The target is a helix-turn-helix transcriptional regulator from Lactobacillaceae.

Target sequence: MSETRKLVPWEDLEKNLHLVNKHDDKIIDILTDLMAERINSGISAVKFAKKIGMKSSQLSKIEALDSIPTFATLNRYANGLGHELEIRIV

Starting nanobody, numbered sequentially along the chain: EVQLVESGGGVVQPGGSLRLSCAASGFTIKIKLMSWVRQAPGKGPEWVSSIVGYRKHTMYADSVKGRFTISRDNSKNTLYLQMNSLRPEDTALYYCAKDLWPGDNPGRSSQGTLVTVSS

The two are predicted to dock like this:
Amino acid sequence: MSETRKLVPWEDLEKNLHLVNKHDDKIIDILTDLMAERINSGISAVKFAKKIGMKSSQLSKIEALDSIPTFATLNRYANGLGHELEIRIV
Amino acid sequence: EVQLVESGGGVVQPGGSLRLSCAASGFTIKIKLMSWVRQAPGKGPEWVSSIVGYRKHTMYADSVKGRFTISRDNSKNTLYLQMNSLRPEDTALYYCAKDLWPGDNPGRSSQGTLVTVSS
Repeated sequence: MSETRKLVPWEDLEKNLHLVNKHDDKIIDILTDLMAERINSGISAVKFAKKIGMKSSQLSKIEALDSIPTFATLNRYANGLGHELEIRIV
Repeated sequence: EVQLVESGGGVVQPGGSLRLSCAASGFTIKIKLMSWVRQAPGKGPEWVSSIVGYRKHTMYADSVKGRFTISRDNSKNTLYLQMNSLRPEDTALYYCAKDLWPGDNPGRSSQGTLVTVSS
């Protein structure tokens, strides 16, 4: 319940500001979980792109992880593996 | 621009260990798909191992499972391959790659580092 509090320099606090973007980190985590699942299942990126109706170049850009995917993109990926993503207001 | 520089190769006896490094510049390796590939003399390239994501999903070819460990140090922007219990068939040029999945045709964009396992 309680955490040890410690003094941090401003530079280290800026590293912790990464926590302000937790939603982006969760999206990245979901995508990389799905990517690992695809690979573990043995389906190639080329075959998977075709399965989900996407150009191989588009899938390559998504899997490069240079930007945050849209929910539509993430759900499309998940559907290709037999999953359905759900958004809930809590 | 992306650059990958491998190091840590050498000659080692069977059963020995080596740790390979891949220093990346021009991009951050954090979360990215990073892979090790090897090419034995007279053979085509062979995928060895990959790592991706914040939770460090790691994947290995069957031939190296239990002997090799992929890891990365985000603060040094460096990918590692710890190779234990080395065998003569592990002799190859090892290189790292960005955005390479198992089953993809790996192009080589780096010099690699040579590992020779011989008695």

All the structures and outcomes here are computational predictions, judged at the binding interface, and none has been measured.

Is binding stronger or weaker when the nanobody's Gly103 is mutated to Phe? Weaker, the prediction says. Gly103 sits in CDR3, the third binding loop, and has no consistent contact with the target. The Phe variant cannot be placed reliably on the target, so there are no contacts to explain the drop. The starting design remains the current lead.

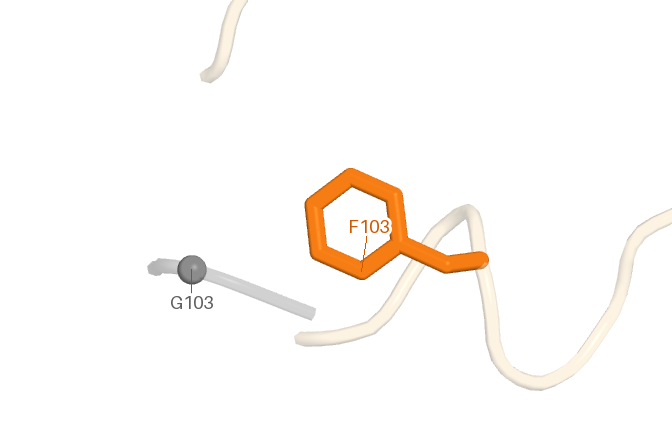
Gly103 to Phe is overlaid on the earlier design's pose, with no target residue near enough to draw; close-ups show old side chains in gray, new ones in orange and target residues in blue. Throughout, dashed lines are the polar contacts of just the one model drawn; the text counts only contacts that most of the models share.

Would a Val52 to Ile variant bind better or worse than the current lead? Neither: it is predicted to bind about as well. Val52, in CDR2, rests against target Thr32, and the longer Ile also reaches target Met35. Nearby, the binder's Arg55 gains a salt bridge to target Asp29, while its His57 loses touch with target Thr32. With no clear net gain, the mutation is set aside.

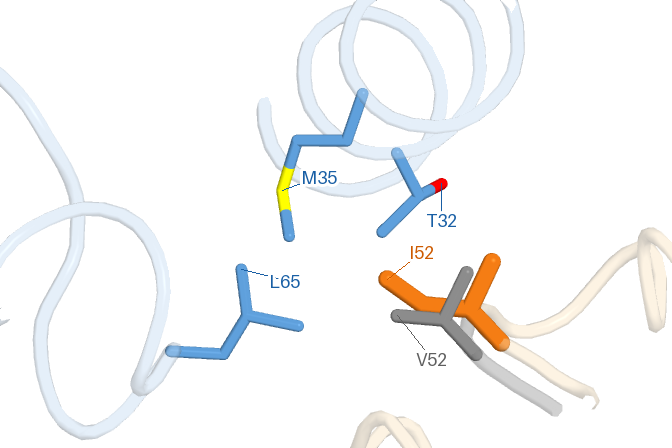
Val52 to Ile is shown with target Thr32, Met35 and Leu65.

If we mutate Lys32 to Met, do we lose affinity? No, predicted affinity holds. This CDR1 lysine forms a salt bridge with target Asp66 and hydrogen bonds to the backbone of target Ala64 and Leu65. Uncharged Met only grazes the latter two, and the binder's Trp101 and Pro102 lose some packing too. A new contact between binder Ile31 and target Leu65 may partly compensate. The current lead keeps Lys.

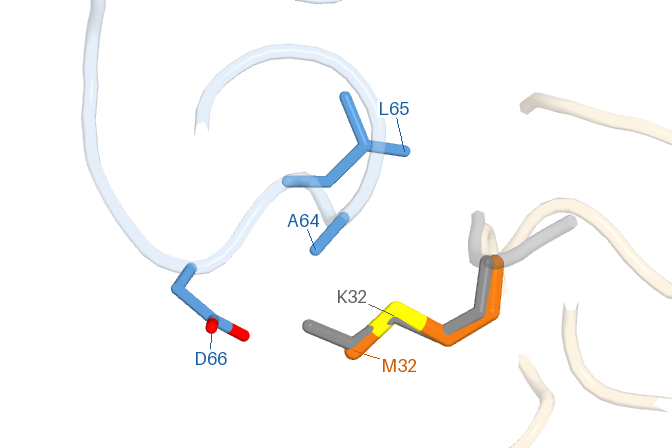
Lys32 to Met is shown with target Ala64, Leu65 and Asp66.

Would His57 to Tyr make this nanobody a worse binder or a better one? Worse, as modelled. His57, in CDR2, lies against Thr32, Asp33 and Ala36 on a target helix and hydrogen bonds to that aspartate. The larger Tyr ring may not fit there, though the variant's pose is too uncertain to confirm it. His57 stays.

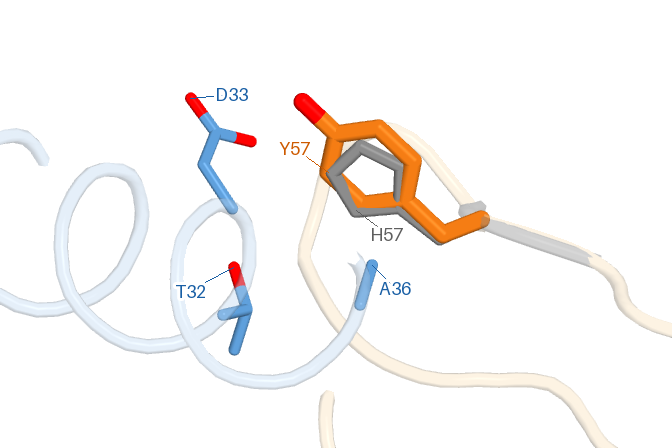
His57 to Tyr is overlaid on the earlier design's pose, beside target Thr32, Asp33 and Ala36.

Which word fits the binding of a Trp101 to Asp variant, stronger or weaker? Stronger, and by a large predicted margin. In CDR3, Trp101 leans on target Met35, Ile39 and Glu63, with a hydrogen bond to the glutamate. Asp instead forms a salt bridge with target Arg38, sits against target Ser44 and Ala45, and hydrogen bonds to the Ala45 backbone.

A small carboxylate seems well matched to a spot that offers both a positive charge and a backbone donor. Elsewhere, binder Leu33 gains contact with target Ile39, and binder Arg55 pairs with target Asp29. This variant becomes the current lead.

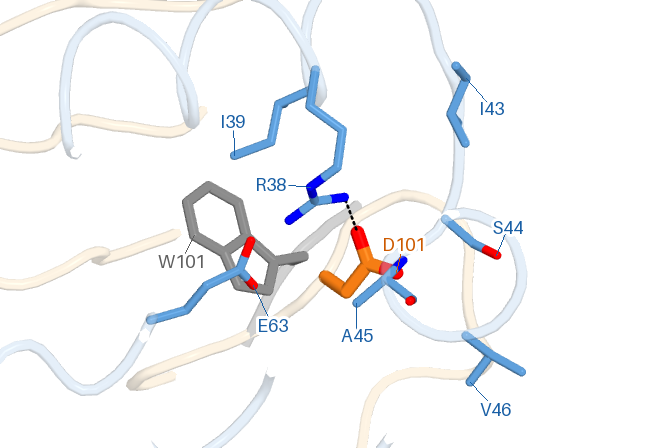
Trp101 to Asp is shown with target residues including Arg38, Ile39, Ser44, Ala45 and Glu63.

With Asp101 in place, would Val52 to Ile bind better or worse than the current lead? Better, according to the prediction. Ile again keeps the contact with target Thr32 and adds target Met35, a natural partner for an extra methyl group. Binder Tyr54 picks up target Asp29, while binder Leu33 lets go of target Met35.

Ile52 touches the same residues as when it made no difference, so the benefit probably depends on how the rest of the interface settles around Asp101. Ile52 is carried forward.

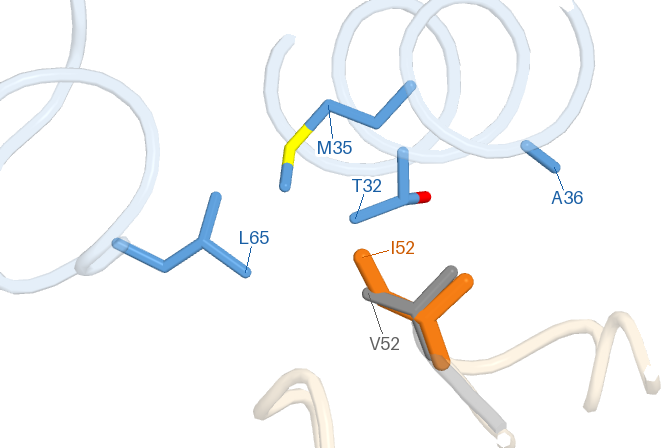
Val52 to Ile is shown with target Thr32, Met35, Ala36 and Leu65.

Does mutating Asp99 to Ala cost affinity? Yes, computed affinity falls. Asp99, at the start of CDR3, touches target Ala64, whereas the shorter Ala makes no lasting contact. Binder Tyr54 also loses target Asp29, although binder Met59 gains target Asn40. Asp99 may help shape its loop as well as fill space, and it is retained.

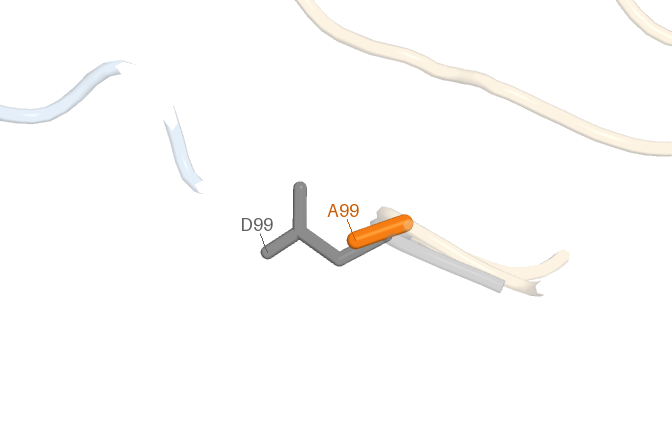
Asp99 to Ala is shown with the old binder overlaid on the new pose and no target residue near enough to draw.

Suppose we change Pro102 to Phe: does binding get worse or better? It is predicted to get worse. Pro102 rests on target Ile39, and Phe keeps that contact while reaching target Gly42 and Ile43. Other packing appears too, but the binder's neighboring Asp101 no longer nestles against target Ala45. Proline's rigid backbone may help position that aspartate, which could matter more than the added surface. Pro102 stays.

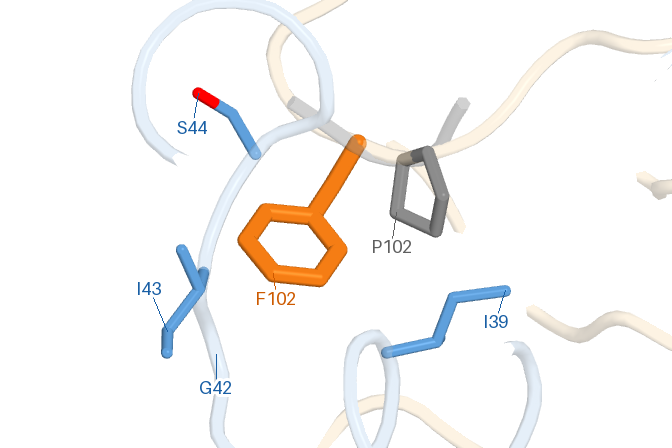
Pro102 to Phe is shown with target Ile39, Gly42, Ile43 and Ser44.

Stronger or weaker: how does an Arg55 to Asn variant bind? Weaker, in the model. Arg55 reaches from CDR2 to form salt bridges with target Asp29 and Asp33, one helical turn apart. Short, neutral Asn holds neither. The binder's Lys56 steps in to pair with target Asp33, but apparently cannot replace an arginine that serves both acids. The current lead keeps Arg55.

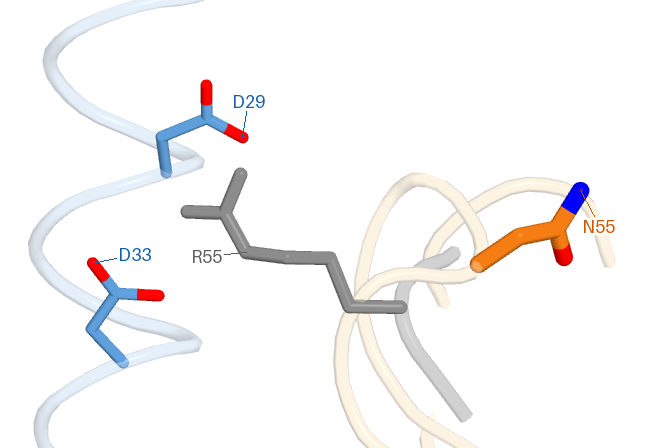
Arg55 to Asn is shown with target Asp29 and Asp33.

Would a His57 to Thr variant bind better or worse than the current lead? Neither, as predicted binding is about the same. His57 hydrogen bonds to target Asp33 and lies against both it and target Ala36, while Thr only brushes the pair. Binder Ile31 and Tyr54 each lose a contact as well. The histidine's hydrogen bond therefore looks dispensable, but Thr brings no advantage and is not adopted.

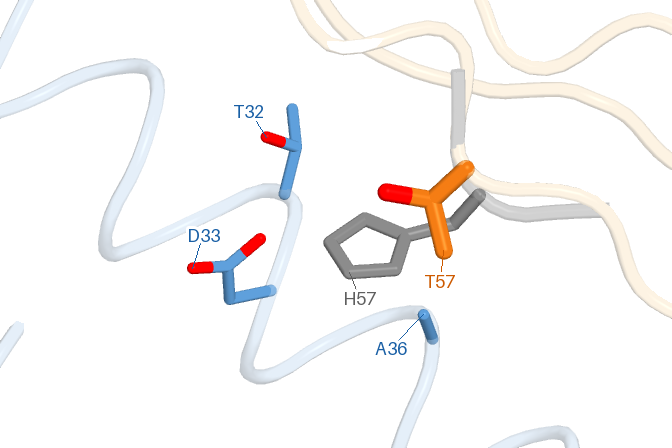
His57 to Thr is shown with target Thr32, Asp33 and Ala36.

If we mutate Asp101 to Ile, do we give up affinity? Yes, predicted affinity drops sharply. Ile finds a hydrophobic contact with target Ile39, but its side chain can make neither the salt bridge to target Arg38 nor the hydrogen bond to the target's Ala45 backbone. Those polar links seem valuable enough to outweigh Asp's closeness to the like-charged target Glu63. Asp101 stays.

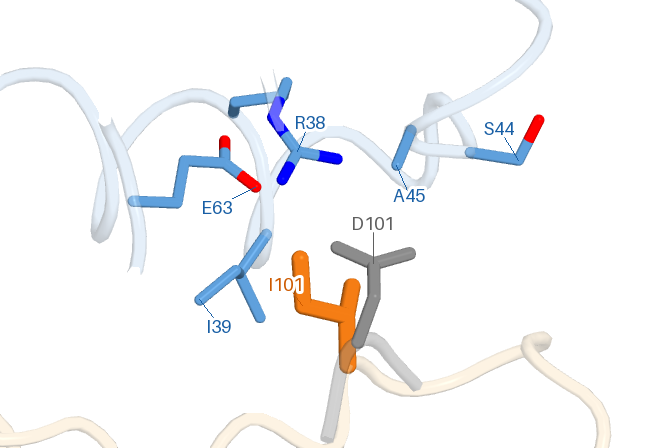
Asp101 to Ile is shown with target Arg38, Ile39, Ser44, Ala45 and Glu63.

Would His57 to Tyr make the binder worse or better now that it carries Ile52 and Asp101? Far worse, the prediction says. Tyr touches only target Ala36, giving up both the packing and the hydrogen bond at target Asp33, and binder Asp101 loses its packing against target Ala45. Since Thr sheds the same hydrogen bond without penalty, bulk is the likelier problem. The mutation is dropped.

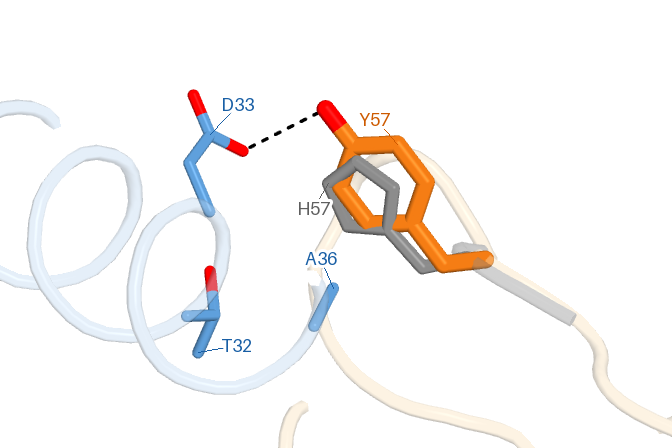
His57 to Tyr is shown with target Thr32, Asp33 and Ala36.

Is a Leu33 to Pro variant a stronger binder or a weaker one? It is predicted to be much weaker. Leu33, in CDR1, sits against target Ile39. Pro instead meets target Met35, Glu63, Ala64 and Leu65, and the nanobody moves on the target.

Several contacts appear in the new position, but binder Lys32 loses its hydrogen bond to the target's Ala64 backbone, and binder Tyr54 comes away from target Ile28 and Asp29. Proline restricts the backbone and lacks an amide hydrogen, so it may distort the loop. Leu33 is kept.

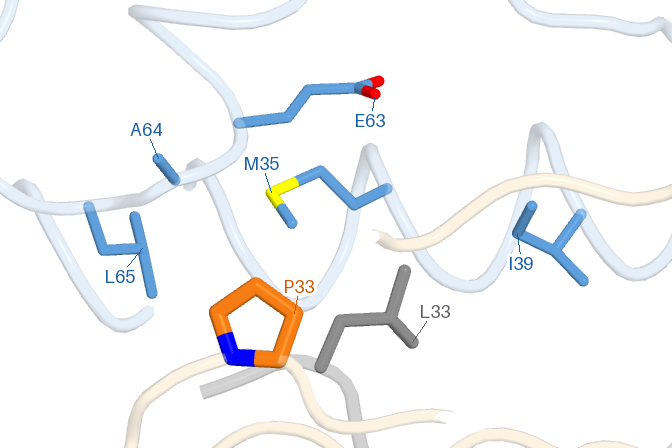
Leu33 to Pro is shown with target Met35, Ile39, Glu63, Ala64 and Leu65.

Would Gly103 to Phe, made alongside Ile52 and Asp101, bind better or worse than the current lead? Better, as computed. Gly103 only skims target Ser44, whereas the Phe ring spreads over target Ile39, Gly42, Ile43 and Ser44, where a helix gives way to a loop.

The same mutation hurts the starting design. One plausible reading is that Asp101 now seats CDR3 where the ring can reach this patch, though a role for Ile52 cannot be excluded. Phe103 joins the current lead.

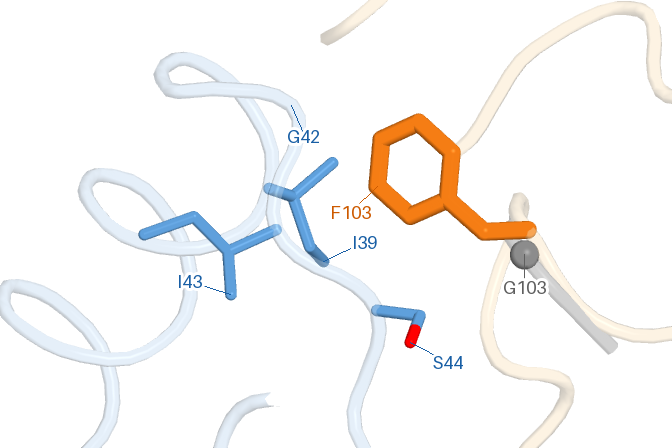
Gly103 to Phe is shown with target Ile39, Gly42, Ile43 and Ser44.

Do we lose affinity by mutating Ile31 to Asn? Yes, modelled affinity declines. Ile31, in CDR1, spans two hydrophobic target residues, Ile28 and Leu65, and polar Asn keeps only the first. Binder Tyr54 also loses its hydrogen bond to target Asp25 and its packing against target Asp25 and Ile28. A nonpolar side chain at position 31 appears to steady this part of the interface, and Ile stays.

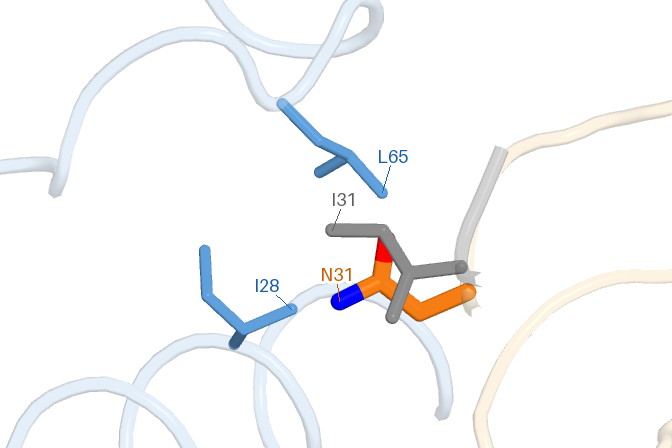
Ile31 to Asn is shown with target Ile28 and Leu65.

Would Phe103 to Leu leave the nanobody worse or better at binding? Worse, by prediction. Leu still touches target Gly42, Ile43 and Ser44 but misses target Ile39. Being hydrophobic is apparently not enough, as the smaller, branched side chain covers less of the patch. The current lead is unchanged.

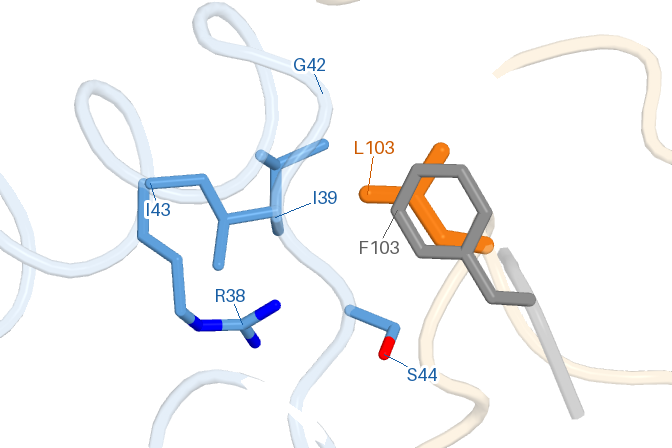
Phe103 to Leu is shown with target Arg38, Ile39, Gly42, Ile43 and Ser44.

Which describes binding after Phe103 to Met, stronger or weaker? Weaker is the computed answer. Met keeps target Gly42 and Ser44 but loses target Ile39 and Ile43, the two large nonpolar partners of the ring. Together with the Leu result, this suggests that a broad, flat side chain suits the site better than an aliphatic or flexible one. Phe103 stays.

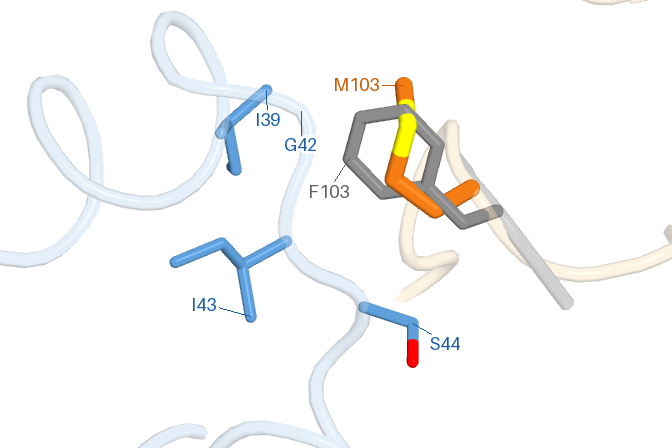
Phe103 to Met is shown with target Ile39, Gly42, Ile43 and Ser44.

Would an Asp101 to Trp variant bind better or worse than the current lead? It is expected to bind far worse. The links to target Arg38 and Ala45 vanish, and Trp finds no stable contact to replace them. Binder Asp99 also loses target Ala64, and binder Phe103 slips off target Ile39 and Ile43. That supports the idea that Asp101 positions the surrounding loop, and it is kept.

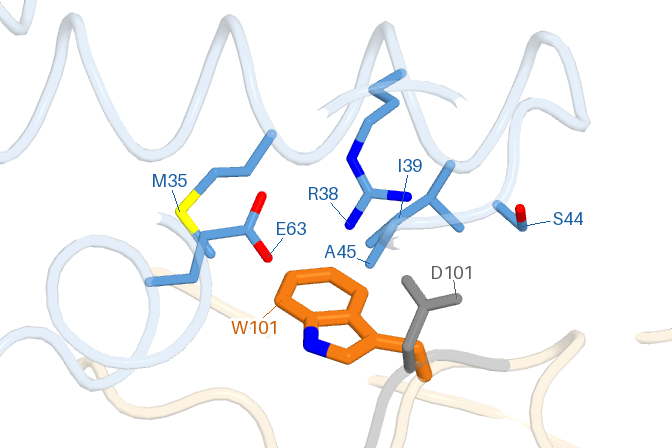
Asp101 to Trp is shown with target Met35, Arg38, Ile39, Ser44, Ala45 and Glu63.

The best design overall carries Val52 to Ile, Trp101 to Asp and Gly103 to Phe. It is predicted to bind far better than the starting nanobody, and its interface is modelled with confidence.

Final sequence: EVQLVESGGGVVQPGGSLRLSCAASGFTIKIKLMSWVRQAPGKGPEWVSSIIGYRKHTMYADSVKGRFTISRDNSKNTLYLQMNSLRPEDTALYYCAKDLDPFDNPGRSSQGTLVTVSS

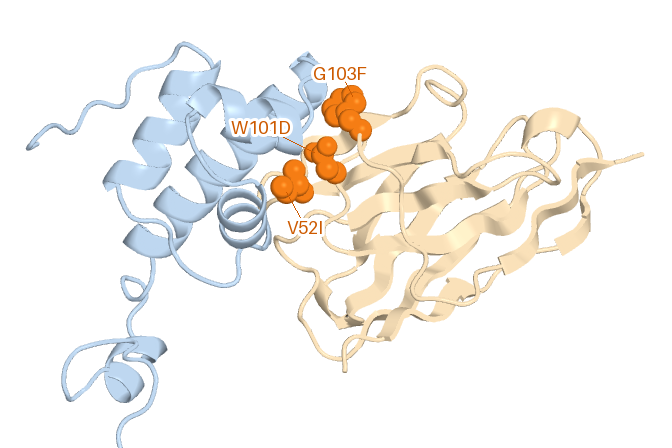
The whole final complex is shown with the target in pale blue, the binder in pale orange and the side chains that differ from the start as orange spheres.

So what does this target want from a binder? Above all, the predictions favor Asp at binder position 101, where it engages target Arg38 and the backbone of target Ala45. With that anchor and Ile52 in place, they favor Phe at 103, covering the target from Ile39 to Ser44. Asp99 and Pro102 are each preferred to the one replacement tried, perhaps because they support the same loop.

In the other binding loops, the predictions favor nonpolar side chains facing nonpolar surface: binder Ile31 on target Ile28 and Leu65, Leu33 on target Ile39, and Ile52 on target Thr32 and Met35. They also favor a long, positive side chain at binder position 55 for target Asp29 and Asp33. Binder Tyr54 contacts the same helix, but is never mutated, so its importance is untested. Binder position 57 accepts either His or Thr, and position 32 tolerates Met, at least in the starting design.

The predictions weigh most heavily against Trp or Ile at binder position 101, Pro at 33 and Tyr at 57. They also argue against judging a mutation by added contact alone, since Phe102 and Pro33 both touch more of the target and still fare worse. And they suggest retrying a mutation once the interface has changed, because Ile52 and Phe103 help only in designs that already carry Asp101.